The target is a glutaredoxin family protein from Burkholderiaceae, and the sequence may be one domain of it.

Target sequence: MKRASGAPFVLYGRAWCHLCEDMRAELEPIAARHGLGVEWIDIDEDPLLEARYNERVPVLMLDGVELCQYRLDVRAVNAALDAREPRGR

Starting binder, a 91-residue minibinder: PSPEALAAFERIFSEEDYRAMLERARRAAREAGIEASDEELERAVLEAFDMYFNINGIRHPELTPEQARKSLRSEAGYFYLQVQQLLLAAR

Every structure and effect described here is computed, not measured: likely, but unverified.

## Mutant 1: isoleucine in place of Gly77

Gly77 sits in helix 4 of the binder, where its backbone hydrogen-bonds to the backbone of the target's Glu55. The edit adds a bulky, branched side chain at a position that has none.

The calculation disfavors it, so the starting design remains the best design so far. The mutant has no reliable modelled contacts at this position. A likely reason is size: isoleucine may not fit where glycine lets the two backbones come close.

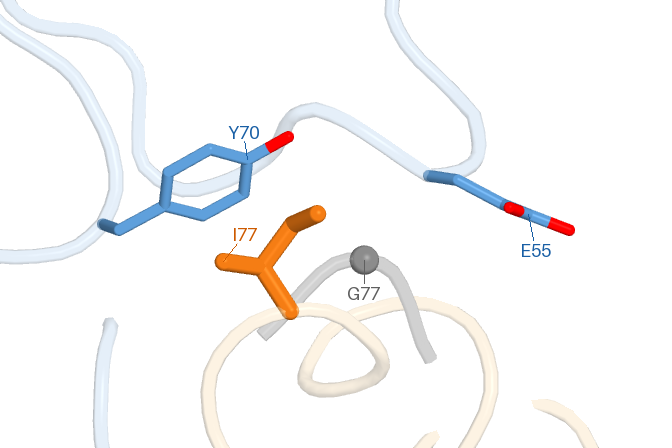
Isoleucine (orange) in place of the binder's Gly77 (gray), with the target's Glu55 and Tyr70 in blue. The close-ups each come from a single predicted structure, whose polar contacts are dashed; the discussion ignores those that don't recur across predictions.

## Mutant 2: edits at 67, 74, 75 and 78

Four helix 4 residues change together: leucine in place of Gln67, glycine in place of Ser74, aspartate in place of Glu75 and leucine in place of Tyr78. Gln67 packs against the target's Trp16, and Ser74 against Arg14, Trp16 and Cys17. Glu75 lies against Cys17, His18 and Leu19, and its side chain hydrogen-bonds to the backbone of His18. Tyr78 covers Leu19, Tyr70 and Arg71.

This mutant scores far below the best design so far, which stays unchanged. None of the new side chains is placed with confidence. Three of the four replacements are smaller than the originals, so lost contact is a plausible cause, but the edits cannot be separated.

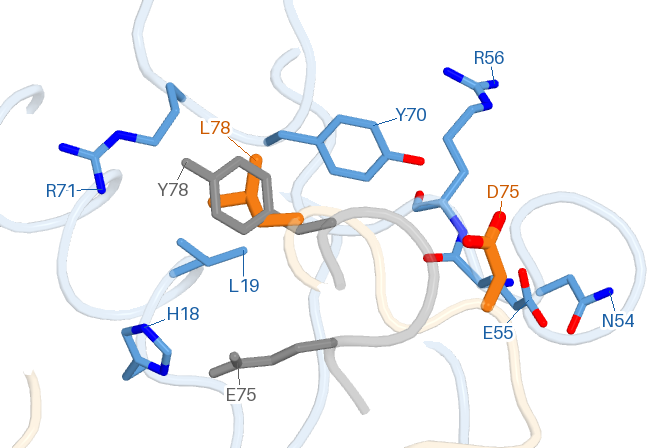
Aspartate in place of Glu75 and leucine in place of Tyr78, laid onto the earlier design's pose near the target's His18, Leu19, Tyr70 and Arg71.

## Mutant 3: edits at 67, 71, 75 and 81

Helix 4 again takes four edits: tyrosine in place of Gln67, alanine in place of Ser71, aspartate in place of Glu75 and aspartate in place of Leu81. Gln67 and Glu75 have the roles just described. The Ser71 side chain hydrogen-bonds to the backbone of the target's Trp16, and Leu81 rests on the target's Tyr70.

The combination is predicted to bind worse, and nothing is carried forward. Its contacts cannot be read reliably. Alanine cannot make the side-chain hydrogen bond of Ser71, and a charged aspartate is a poor match for the ring of Tyr70. Either could contribute, though neither is tested alone here.

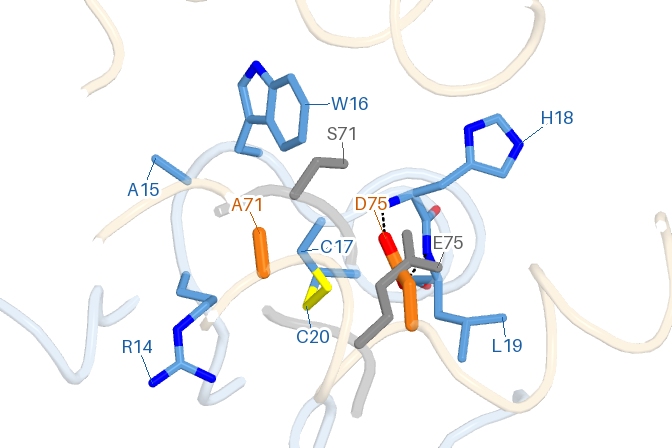
Aspartate in place of Glu75 and alanine in place of Ser71, near the target's Trp16, Cys17, His18 and Leu19.

## Mutant 4: alanine in place of Leu72

Leu72 is in helix 4 but has no lasting contact with the target. The edit trims a large hydrophobic side chain to a small one.

It scores above the starting design and becomes the best design so far. Ala72 does not touch the target either, so the interface contacts do not explain the gain.

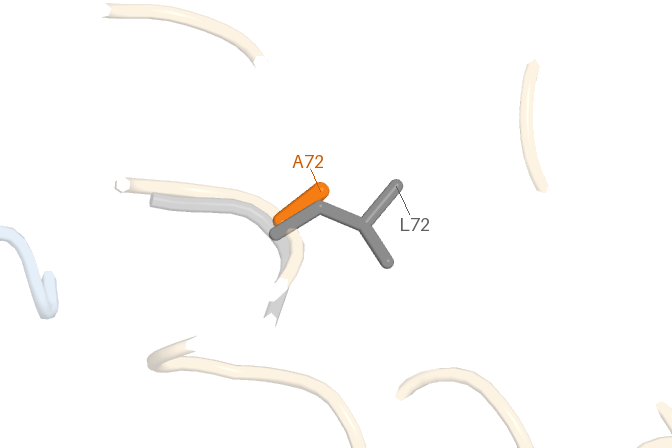
Alanine in place of Leu72, where no target residue is close enough to be drawn.

## Mutant 5: edits at 52, 59, 60 and 74

Methionine replaces Tyr52, glutamate replaces Arg59, serine replaces His60 and tryptophan replaces Ser74. Tyr52, in helix 3, has no steady target contact in this model. Arg59, also in helix 3, forms a salt bridge with the target's Asp22, while His60, in the loop that follows, packs on and hydrogen-bonds to His18. Ser74 sits against Arg14, Trp16 and Cys17, and its side chain now also hydrogen-bonds to the backbone of Ala15.

The four edits together are strongly disfavored, and the best design so far keeps its original residues. No new contact is modelled with confidence. Glutamate would put negative charge near Asp22, and tryptophan is far larger than serine; both are plausible problems, but the shares are unknown.

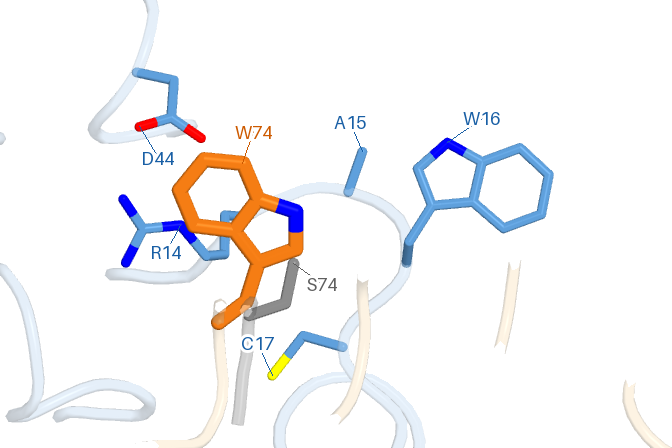
Tryptophan in place of Ser74, near the target's Arg14, Ala15, Trp16 and Cys17.

## Mutant 6: alanine in place of Ser74

This edit takes the hydroxyl off residue 74, and with it the hydrogen bond to the backbone of Ala15. What can remain is the packing on Arg14, Trp16 and Cys17.

The mutant is predicted to bind better, so Ala74 joins Ala72 in the best design so far. The packing on all three target residues is kept, although the binder's Ala76 loses its contact with Glu55. Small size and a nonpolar surface probably matter more here than the lost hydrogen bond.

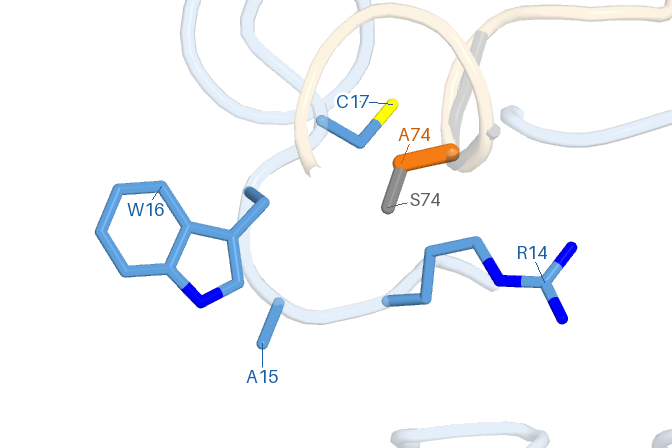
Alanine in place of Ser74, near the target's Arg14, Ala15, Trp16 and Cys17.

## Mutant 7: tyrosine in place of Arg24

Arg24, in helix 2, forms a salt bridge with the target's Glu55. Tyrosine offers an aromatic ring and a hydroxyl, but no positive charge.

The calculation disfavors the edit by a wide margin, and Arg24 stays. Tyr24 has no dependable modelled contact. The likely reason is the loss of the charge that pairs with Glu55.

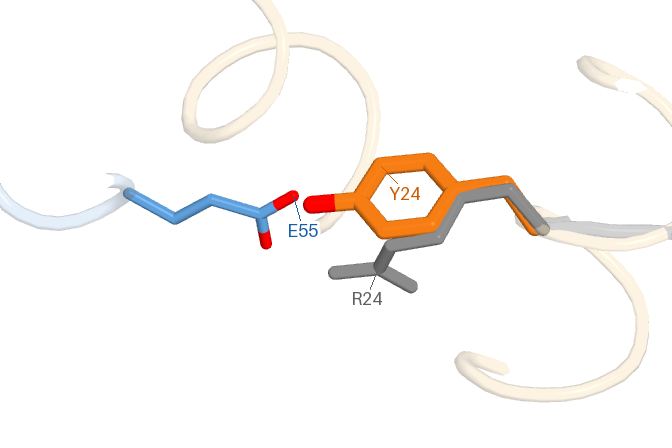
Tyrosine in place of Arg24, laid onto the earlier design's pose near the target's Glu55.

## Mutant 8: methionine in place of Leu81

Leu81, in helix 4, packs on the target's Tyr70. Methionine is also hydrophobic, but longer and more flexible.

The mutant scores level with the best design so far, which is kept. Met81 still packs on Tyr70, so one hydrophobic side chain seems to serve about as well as the other.

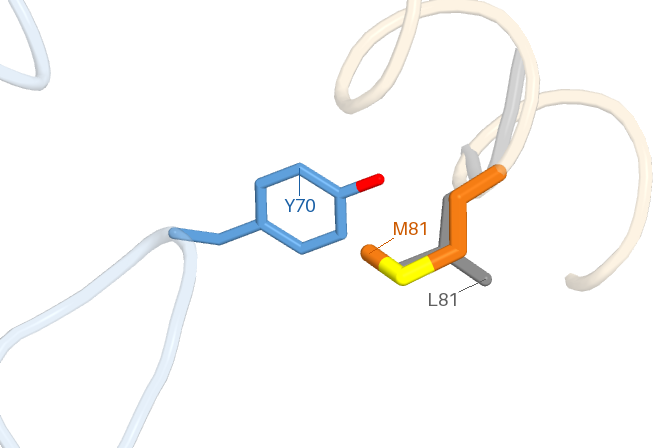
Methionine in place of Leu81, near the target's Tyr70.

## Mutant 9: glutamate in place of Ala74

Ala74 packs against the target's Arg14, Trp16 and Cys17. Glutamate is longer and brings a negative charge, which could in principle attract Arg14.

It scores far below the best design so far, and Ala74 remains. The model does not settle on a trustworthy position for Glu74. Its size and charge probably suit this packed position poorly, whatever Arg14 might offer.

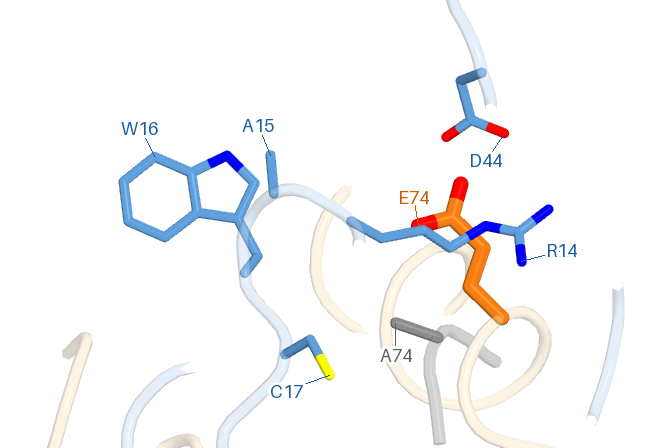
Glutamate in place of Ala74, near the target's Arg14, Ala15, Trp16 and Cys17.

## Mutant 10: edits at 63 and 74

Proline replaces Leu63, a loop residue that only grazes the target's Trp16 and His18. Serine replaces Ala74, restoring the starting residue at that position.

The pair is predicted to bind far worse and is not adopted. Neither residue has a confident modelled contact. Restoring the hydroxyl at 74 fits the earlier preference for alanine, but the size of the drop cannot be assigned to either edit.

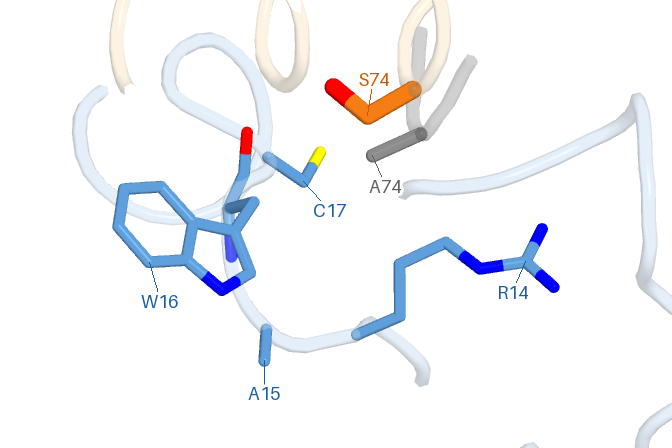
Serine in place of Ala74, laid onto the earlier design's pose near the target's Arg14, Ala15, Trp16 and Cys17.

## Mutant 11: tyrosine in place of Glu75

Glu75 packs on the target's Cys17, His18 and Leu19, and its side chain now hydrogen-bonds to the backbone of both His18 and Leu19. Tyrosine exchanges that carboxylate for a large aromatic ring.

This is another heavily disfavored edit, and Glu75 is retained. The new contacts are unresolved. Tyrosine is probably too bulky, and too different in its polar group, to replace glutamate here.

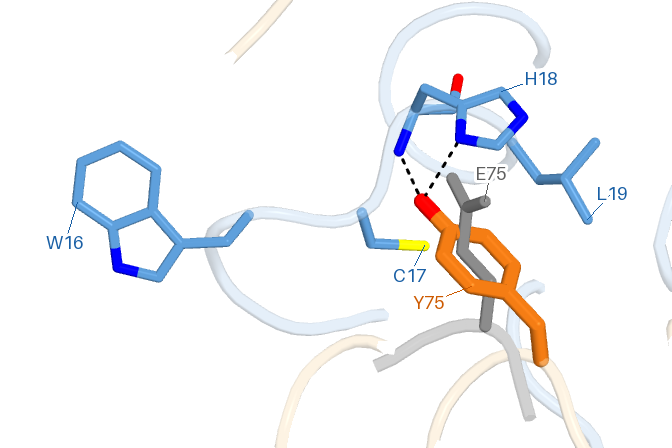
Tyrosine in place of Glu75, near the target's Cys17, His18 and Leu19.

## Mutant 12: edits at 70, 75, 76 and 81

Methionine replaces Lys70, which packs on the target's Trp16. Glutamine replaces Glu75, with its packing and hydrogen bonds to His18 and Leu19. Arginine replaces Ala76, which only brushes Glu55, and phenylalanine replaces Leu81, which packs on Tyr70.

Together they make no clear difference, and the best design so far stands. Met70, Gln75 and Phe81 keep the contacts of the residues they replace. Arg76 gains a salt bridge with Glu55 and a hydrogen bond to Asn54, but lies near the like-charged Arg14, and the binder's His60 loses its hydrogen bond to His18. These gains and losses may offset one another.

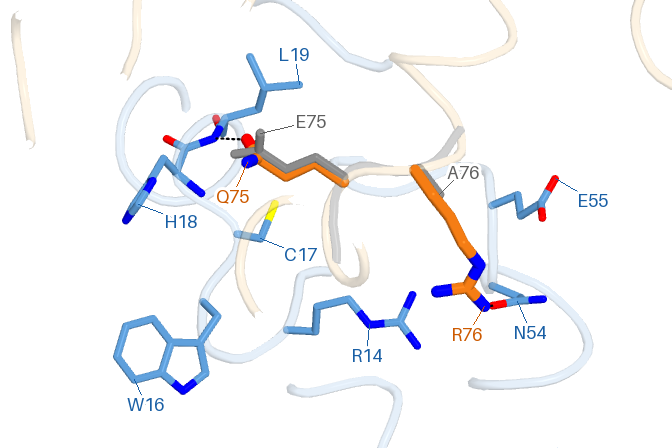
Glutamine in place of Glu75 and arginine in place of Ala76, near the target's Arg14, His18, Leu19, Asn54 and Glu55.

## Mutant 13: valine in place of Ala74

The edit keeps residue 74 nonpolar but makes it larger and branched. Ala74 packs on the target's Arg14, Trp16 and Cys17.

Valine scores far below alanine, which is kept. Val74 is modelled against the same three residues, so the list of contacts does not show what goes wrong. The added bulk is the likeliest cause.

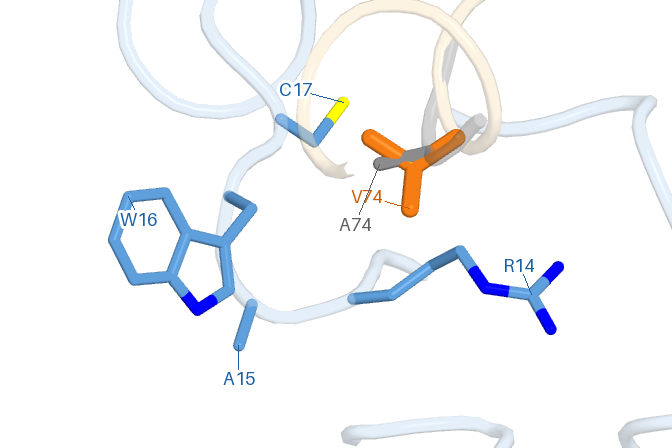
Valine in place of Ala74, near the target's Arg14, Ala15, Trp16 and Cys17.

## Mutant 14: edits at 59 and 63

Histidine replaces Arg59, which forms the salt bridge with the target's Asp22, and phenylalanine replaces Leu63, which lightly touches Trp16 and His18.

The result is a near tie, and neither edit is carried forward. His59 has no steady target contact, while Phe63 packs on Trp16. Aromatic contact at 63 may compensate for the lost salt bridge, but the pair does not prove it.

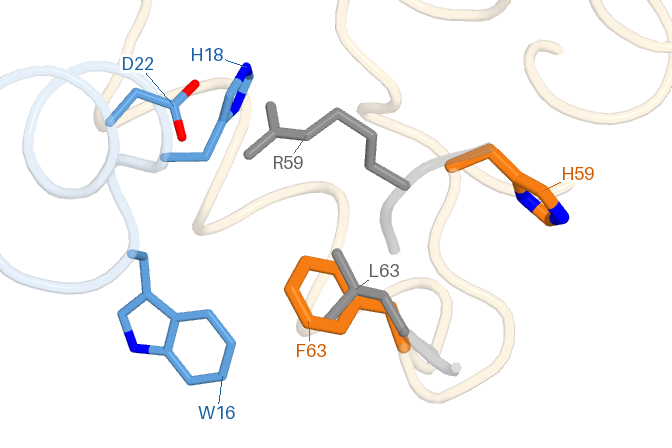
Phenylalanine in place of Leu63 and histidine in place of Arg59, near the target's Trp16, His18 and Asp22.

## Mutant 15: edits at 59 and 71

Methionine replaces Arg59, again removing the salt bridge with Asp22. Threonine replaces Ser71, whose side chain hydrogen-bonds to the backbone of the target's Trp16 and also to His18.

The calculation favors this pair, and both edits enter the best design so far. Met59 touches Asp22 only lightly. Thr71 keeps the hydrogen bond to Trp16 and packs on His18 instead of hydrogen-bonding to it. Threonine's extra methyl group may help that packing, but the gain belongs to the pair.

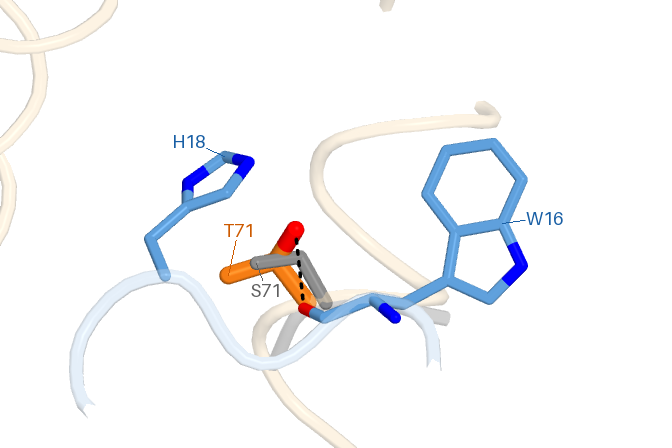
Threonine in place of Ser71, near the target's Trp16 and His18.

## Mutant 16: edits at 56, 57, 63 and 85

Aspartate replaces Asn56, which lightly touches the target's His18, and leucine replaces Gly57, which has no steady contact; both are in helix 3. Proline replaces Leu63, which now packs on His18, and asparagine replaces Gln85, a helix 4 residue away from the target.

This mutant scores above its parent, so all four edits are carried forward. Asp56 packs on and hydrogen-bonds to His18, despite lying near the like-charged Asp22. Leu57 grazes His18, while Pro63 and Asn85 make no steady contact. Elsewhere, the binder's His60 gains a hydrogen bond to Asp22, and Ala76 again packs on Glu55. The stronger polar contact at 56 is a plausible contributor, not an isolated one.

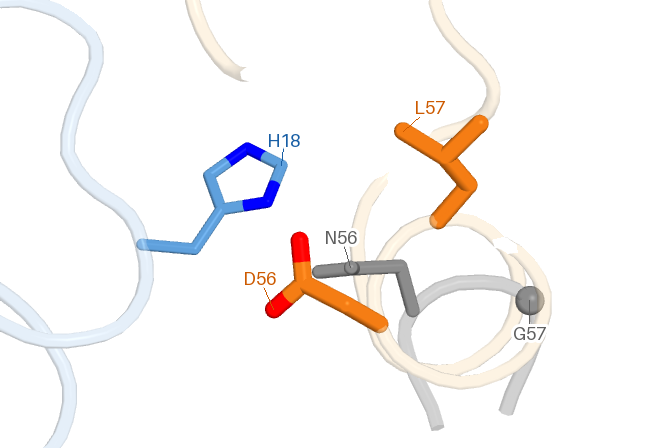
Aspartate in place of Asn56 and leucine in place of Gly57, near the target's His18.

## Mutant 17: edits at 52 and 75

Methionine replaces Tyr52, which now packs on the target's Leu19, and valine replaces Glu75, with its packing and its hydrogen bonds to the backbone of His18 and Leu19.

The pair is predicted to bind far worse, and both original residues stay. No confident new contacts emerge. Valine's side chain cannot form hydrogen bonds, which probably hurts, but the effect of methionine is not separated from it.

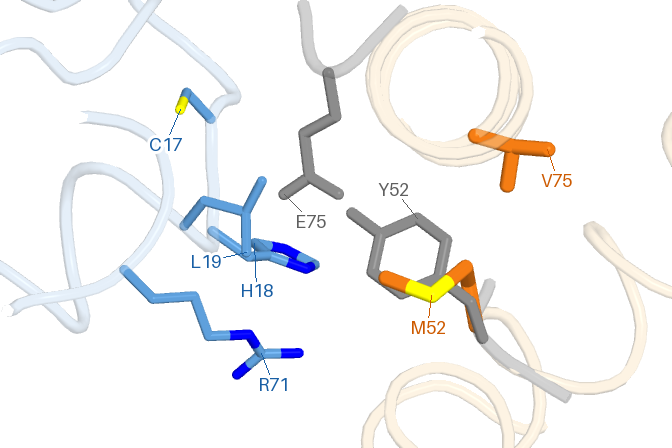
Valine in place of Glu75 and methionine in place of Tyr52, laid onto the earlier design's pose near the target's Cys17, His18 and Leu19.

## Mutant 18: edits at 70 and 77

Leucine replaces Lys70, which packs on the target's Trp16. Serine replaces Gly77, which lightly touches Glu55 and Tyr70.

The calculation strongly disfavors the combination, leaving the best design so far intact. The new contacts are uncertain. Even serine's small side chain may crowd position 77, but this mutant cannot tell that apart from the change at 70.

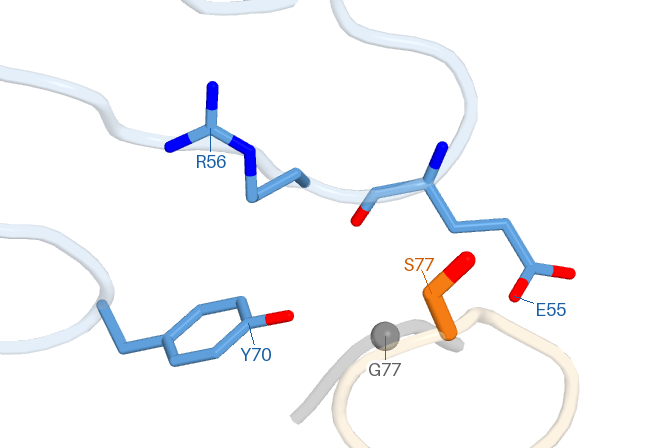
Serine in place of Gly77, laid onto the earlier design's pose near the target's Glu55 and Tyr70.

## Mutant 19: serine in place of Ala76

Ala76, in helix 4, packs on the target's Glu55. The edit adds just one hydroxyl group.

It scores far below the best design so far, and Ala76 stays. Ser76 has no reliable modelled contact, and nothing in the contacts explains so large a drop from so small a change.

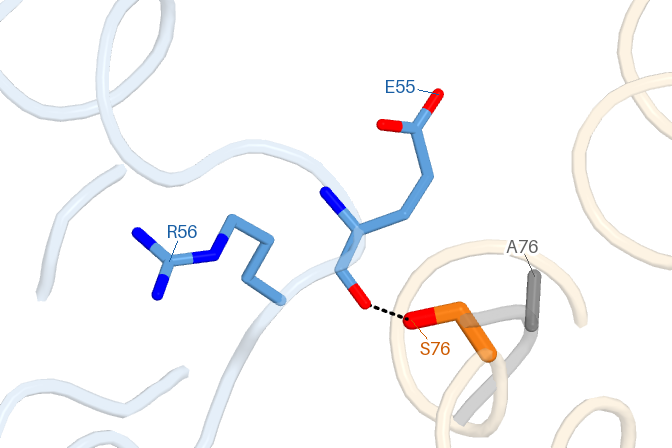
Serine in place of Ala76, near the target's Glu55 and Arg56.

## The best design and what the target wants

The best design overall is mutant 16, which the calculation places far above the start. It combines Asp56, Leu57, Met59, Pro63, Thr71, Ala72, Ala74 and Asn85.

Final binder sequence: PSPEALAAFERIFSEEDYRAMLERARRAAREAGIEASDEELERAVLEAFDMYFNIDLIMHPEPTPEQARKTARAEAGYFYLQVQNLLLAAR

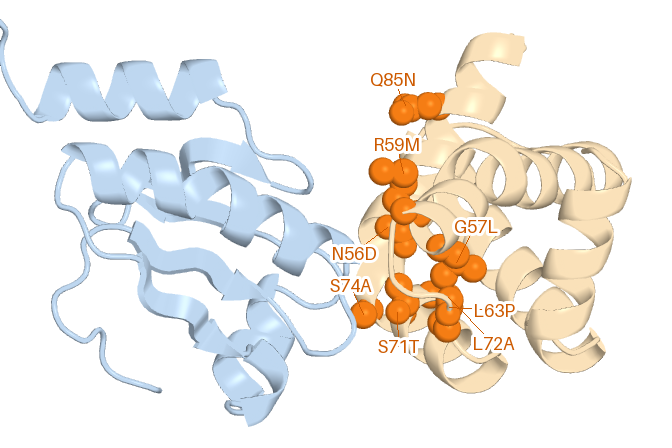
The whole final complex, with the target in pale blue, the binder in pale orange and the side chains that differ from the start as orange spheres.

The predictions favor a binder whose helix 4 carries most of the interface. Position 74 gives the clearest lesson: it wants alanine against the target's Arg14, Trp16 and Cys17. Serine is weaker, and valine and glutamate, each tested alone, are far worse. Position 75 wants a side chain that hydrogen-bonds to the backbone of His18 and Leu19. Glutamate does this, glutamine seems acceptable within a group, and tyrosine is best avoided.

At 71, serine or threonine can hydrogen-bond to the backbone of Trp16. Position 81 wants a hydrophobic side chain on Tyr70, with leucine and methionine about equal. Gly77 is best left alone: isoleucine is disfavored, and serine appears only in a losing pair. Ala76 should not become serine, though arginine is tolerated within a group.

Outside helix 4, Arg24 is worth keeping for its positive charge opposite Glu55. Aspartate at 56 looks useful beside His18, but it arrives with three other edits. The salt bridge from Arg59 to Asp22 seems dispensable, since methionine sits there in the best design, while glutamate is a risk beside that acidic residue. Tyr52 is also safer kept, because both mutants that replace it fall far behind, though never through that edit alone.